Designing a minibinder for a bacterial SGNH esterase domain

The target is a bacterial SGNH hydrolase-type esterase domain-containing protein.

Target sequence: MKNILCYGDSNTWGNIAGSMNLELRLAKRYEYGVRWTSVLQQILGDKFHIIEAGLNGRTTALDEKIIARPSRNGLTMLPGIIEMHYPLDLVIFMLGTNDLKIEFNVTLEKITQNMQQLIHYVKNSHFGNNYGIPQVMLISPAPILQVDVPAFNLFYDDASINKSTQLAKHYENLAKEEHCAFLDAGLFVKIDHSDGVHIARDSHADLARAIAQVIQEIKL

Starting binder, 92 residues: SNDDPNFTLNEVLEIFEEVLAEVKKEVPDDTAEDEIFDKFIAKLKERGKSPKTLKRVREAFKAFKKQFKDDKFSAKQFIALFVQFLMEEFRK

The site combines helical target residues, including I102, E103, P150, L154 and F155, with loop residues such as L22, R25, K65, I66 and D157. The binder meets it mainly through helices 1 and 4. All structures here, and all judgements of whether binding rises, falls or holds, come from computation rather than measurement. Each variant is built on and compared with the baseline, the best design so far.

1. Does F16M/D71S/A80W/V83Y enhance binding? Prediction: No, it greatly reduces binding. The binder's small A80 rests against target F155, whereas tryptophan spreads across target E103, L154 and F155. Y83 trades target F155 for L154, and M16 loses the contact phenylalanine makes with that leucine. Two large rings on helix 4 may crowd the interface.

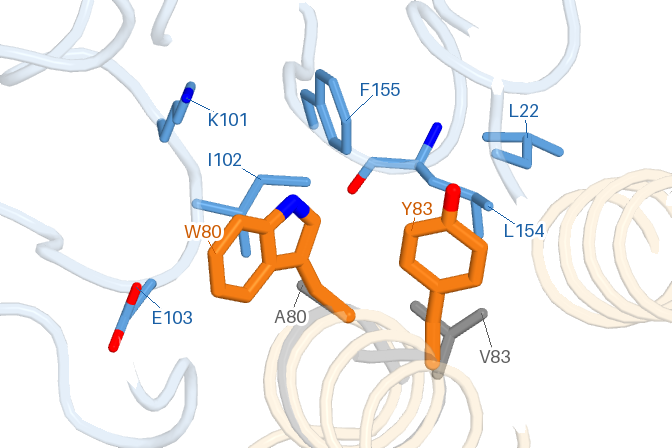
A80W and V83Y near target E103, L154 and F155, with old side chains gray, new ones orange and target residues blue. Each close-up shows one of several predicted models, with close polar atoms joined by dashes; the discussion ignores those that don't recur across predictions.

2. Is L9A/F73V/A80P/E88M favourable or unfavourable for binding? Prediction: Strongly unfavourable. Alanine at 9 only grazes target L22 and E23, where leucine packs well. M88 reaches target I66 but gives up the salt bridge to R25. Proline at 80 lacks a backbone NH and may also distort helix 4.

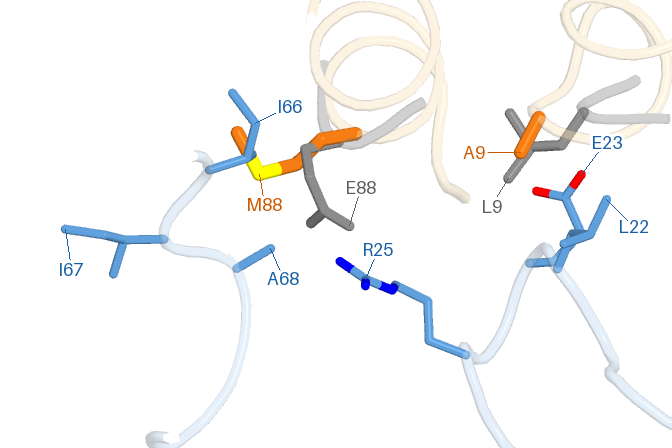
E88M and L9A with target L22, E23, R25, I66 and A68.

3. Is Q77N/A80I a stronger or a weaker binder than the baseline? Prediction: A weaker one. On helix 4, N77 hydrogen-bonds to target D157 instead of the E103 backbone, and I80 moves from target F155 to I102 and L154. The binder repositions, and its L9 and L13 leave target L22, which may outweigh the gains.

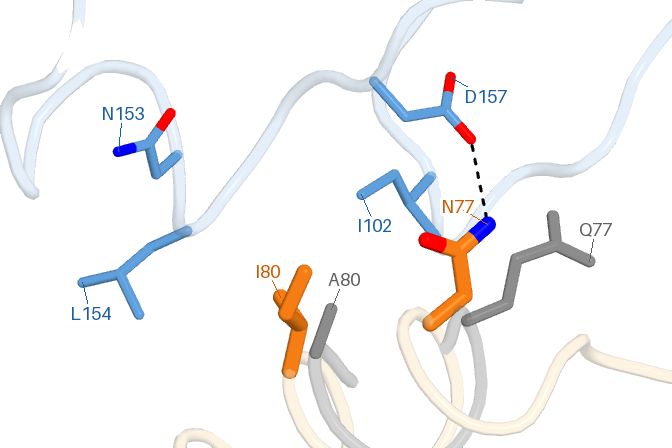
Q77N and A80I near target I102, L154 and D157, with the old binder overlaid on the new pose.

4. Briefly, what does D71E/I79A/A80Y do to binding? Prediction: It impairs it severely. E71 gains a salt bridge to target K65, and Y80 a hydrogen bond to target E103, while A79 loses a faint touch on target L154. Helix 1 gives up contacts with target L22 and N153. As with tryptophan, a ring at 80 may be too large despite its added contacts.

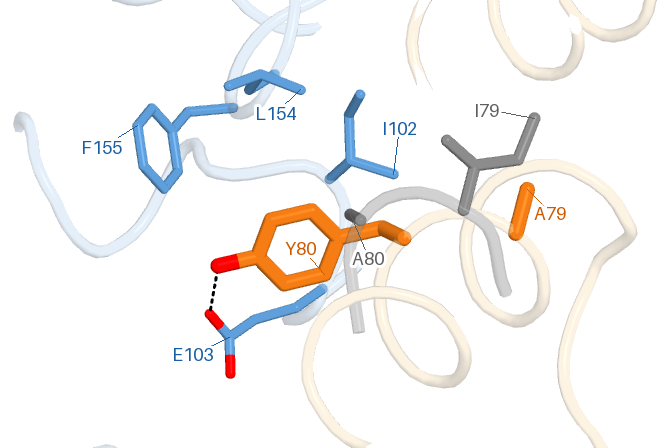
A80Y and I79A with target I102, E103, L154 and F155.

5. What verdict does V57A/F85V earn? Prediction: Favourable; binding goes up, and this becomes the baseline. Position 57, in helix 3, makes no lasting target contact, and valine at 85 meets target I66 as phenylalanine does. The binder resettles, bringing its Q67 to target K65 and Q77 to target D157, while helix 1 loses some packing. The contacts do not clearly explain the gain.

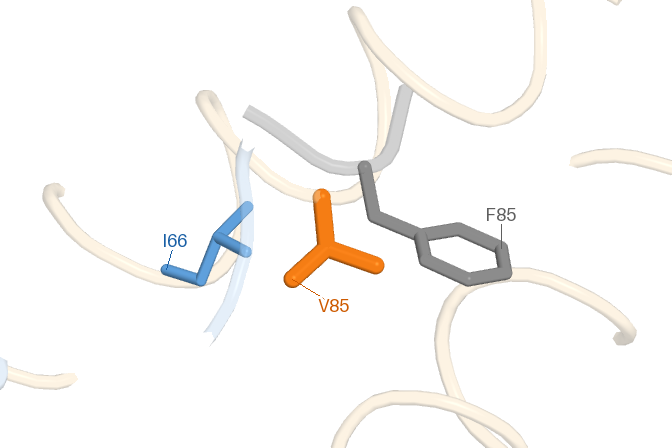
F85V beside target I66.

6. Does A80H/L81S enhance binding? Prediction: No, it reduces binding sharply. H80 hydrogen-bonds to the target backbone at N153 and L154, and the pose moves. Binder L81 spans target I66, I102 and E103, but serine keeps only I66. Lost hydrophobic cover and extra bulk at 80 are both plausible causes.

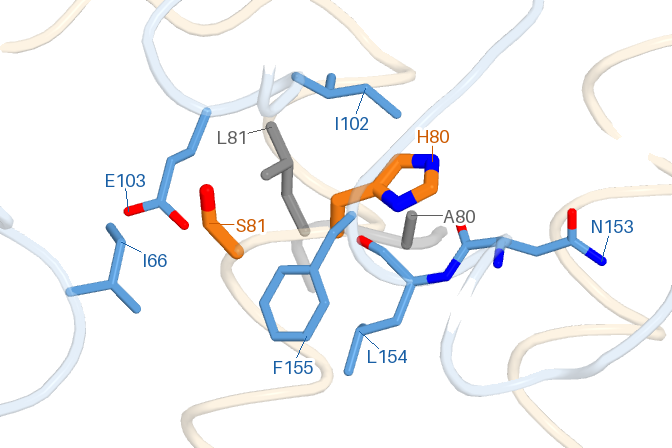
A80H and L81S with target I66, I102, E103, N153 and L154.

7. Is A80F/M87F/E88L favourable or unfavourable? Prediction: Very unfavourable. F80 adds contacts with target E103 and F155 as the binder shifts, but F87 loses methionine's hold on target L22. Leucine at 88 can form neither glutamate's salt bridge to target R25 nor its hydrogen bond to the A68 backbone. This end of helix 4 seems to need its polar partner.

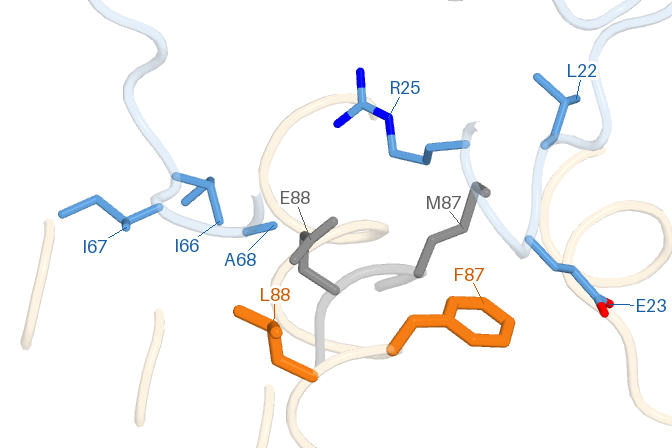
E88L and M87F with target L22, R25, I66, I67 and A68.

8. Which describes P51E/K66E/V83I/V85F, stronger or weaker than the baseline? Prediction: Weaker. I83 and F85 keep their predecessors' partners, target L154 and I66. The two new glutamates in helix 3 make no lasting target contact. The pose changes and binder Q67 and Q77 lose their links to target K65 and D157, but no single change can be blamed.

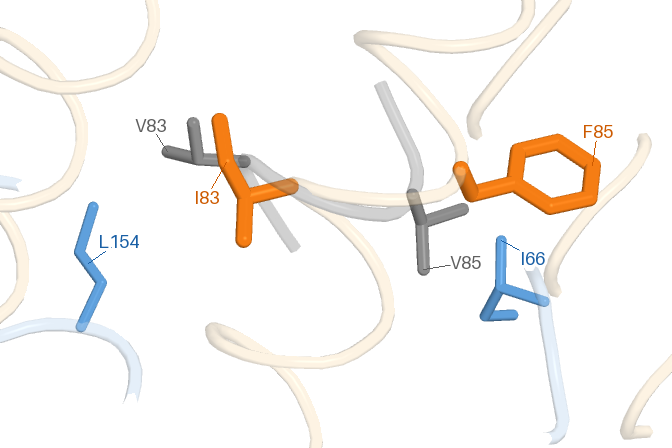
V83I and V85F with target I66 and L154.

9. In short, how does E14Q/A21V/K39R affect binding? Prediction: It improves it, giving a new baseline. Alanine at 21, in helix 1, has no stable partner, whereas valine reaches target P150, N153 and L154 in an adjusted pose. Q14 brushes target L22, and R39 stays off the interface. Covering the nonpolar proline and leucine is a plausible source of the gain, though the changes are not separated.

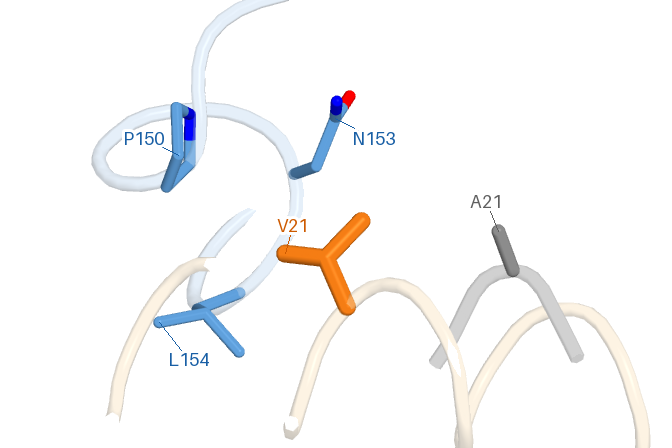
A21V against target P150, N153 and L154, with the old binder overlaid on the new pose.

10. What is the verdict on N10R/E17V/Q77L/R91L? Prediction: Unfavourable; binding falls a long way. Binder N10 and R91 both hydrogen-bond to the backbone of target L22, and their replacements lose these bonds. The shorter V17 no longer reaches L22 either, while L77 adds packing on target E103. Removing the like-charge pairing of binder R91 with target R25 apparently cannot compensate.

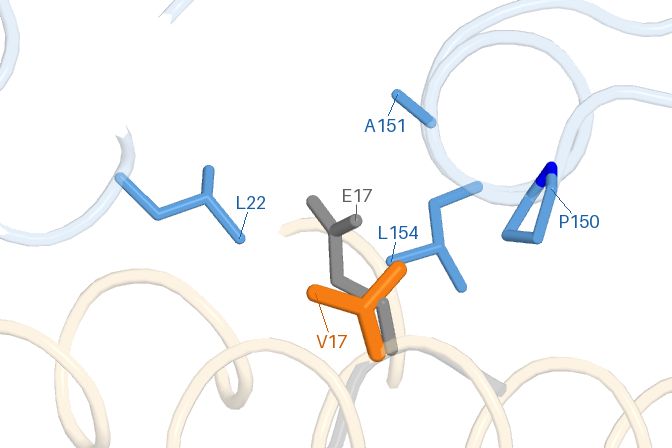
E17V with target L22, P150 and L154.

11. Does L20M/K49L/V83I/V85F enhance binding? Prediction: Yes, and it becomes the baseline. In helix 1, the longer, flexible M20 settles on target L154, which leucine only skims. I83 retains target L154 and F155, F85 retains target I66, and L49 lies off the interface. Binder D71 also gains a salt bridge to target K65. V83I and V85F appear in the weaker variant 8 too, so either their effect depends on context or other changes decide these outcomes.

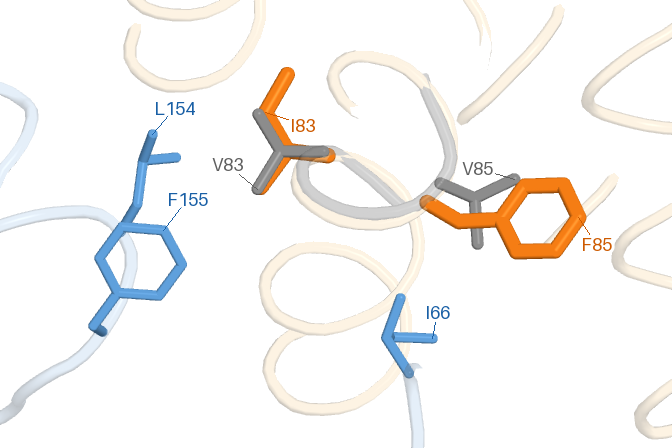
V83I and V85F with target I66, L154 and F155.

12. Is E17M/F68E/K76F/R91Y favourable or unfavourable? Prediction: Unfavourable. E68 abandons phenylalanine's packing on target K65 and I66. F76 loses both of lysine's roles, packing on target I102 and pairing with D157. M17 drops target P150 as the pose shifts, although Y91 keeps the hydrogen bond to target L22. The losses at 68 and 76 look the likeliest costs.

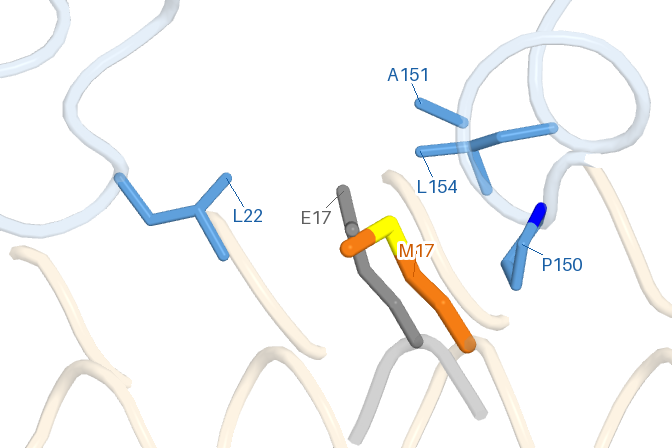
E17M with target L22, P150 and L154.

13. Is N10Q/E17Q/V21A stronger or weaker than the baseline? Prediction: Neither; it binds about equally, and the baseline stays. Q10 gains hydrogen bonds to the target backbone at L22 and E23. Q17 loses target P150, while A21 loses target N153 but still meets P150 and L154. Gains and losses may cancel.

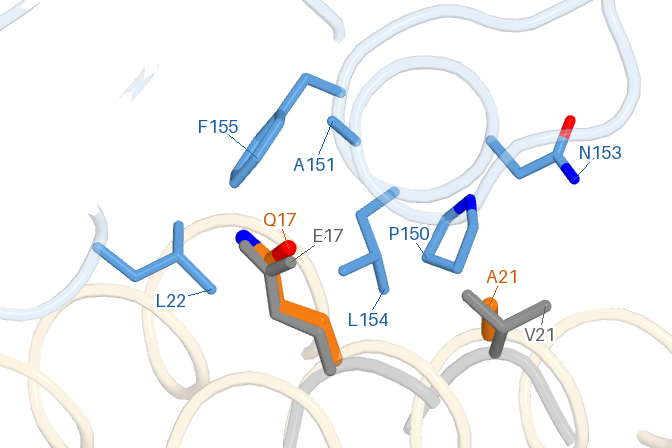
E17Q and V21A with target L22, P150, N153 and L154.

14. Briefly, what does M20L/V21A do to binding? Prediction: It impairs it greatly. Both positions lose their hold on the target patch around L154, and binder D71 and F73 release target K65. Since variant 13 tolerates V21A with M20 present, methionine probably matters here, although that variant's other changes blur the comparison.

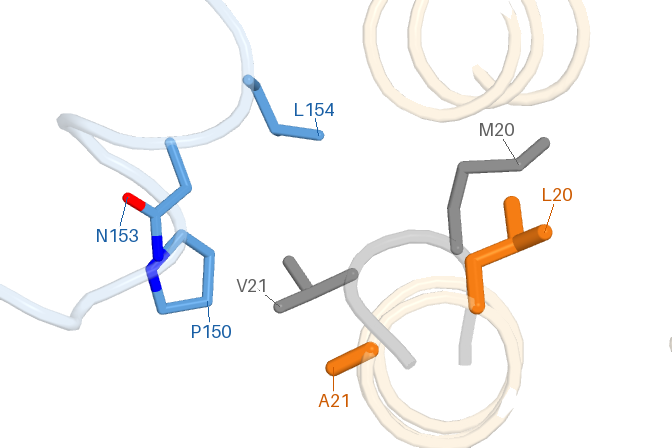
V21A and M20L with target P150, N153 and L154.

15. What verdict does K24A/F64L/Q77H/E88D earn? Prediction: Unfavourable; binding goes down. A24 loses lysine's hydrogen bond to the target N153 backbone, and H77 moves from target I102 to E103. The shorter D88 keeps the salt bridge to target R25 but no longer packs on A68. Position 64 only grazes target I66 either way. Several small losses may add up.

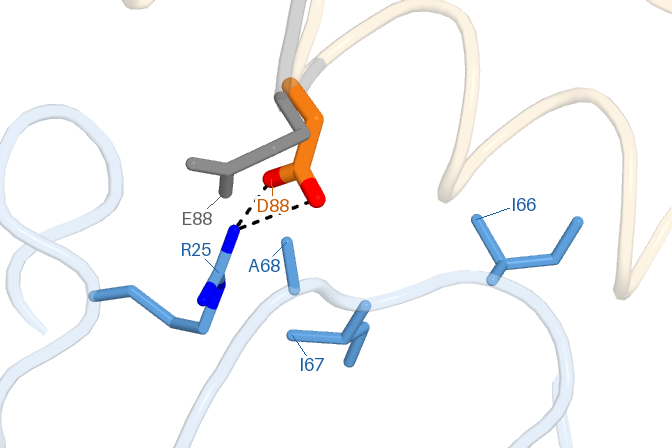
E88D with target R25, I66, I67 and A68.

The best design is variant 11, which carries E14Q, L20M, A21V, K39R, K49L, V57A and V83I, with F85 restored. Its interface is modelled confidently, and it is predicted to bind far better than the starting design.

Final sequence: SNDDPNFTLNEVLQIFEEVMVEVKKEVPDDTAEDEIFDRFIAKLKERGLSPKTLKRAREAFKAFKKQFKDDKFSAKQFIALFIQFLMEEFRK

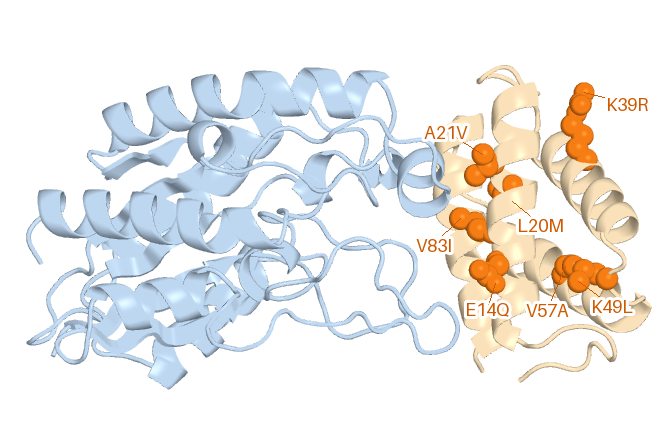
The final complex, with the target pale blue, the binder pale orange and side chains that differ from the start as orange spheres.

The predictions favour medium-sized hydrophobic side chains over the target's P150, L154 and F155, supplied by binder M20, V21 and I83. They also favour keeping binder F68, L81 and a nonpolar residue at 85 on target I66, and L13 and M87 on target L22. Around this packing, the preferred design pairs binder D71, K76 and E88 with target K65, D157 and R25, while its K24 and R91 hydrogen-bond to the target backbone.

The predictions argue against replacing alanine at binder position 80, since all such variants fare worse, though always alongside other changes. They also discourage making binder F68 or L81 polar, and trading salt bridges or backbone hydrogen bonds for hydrophobic bulk.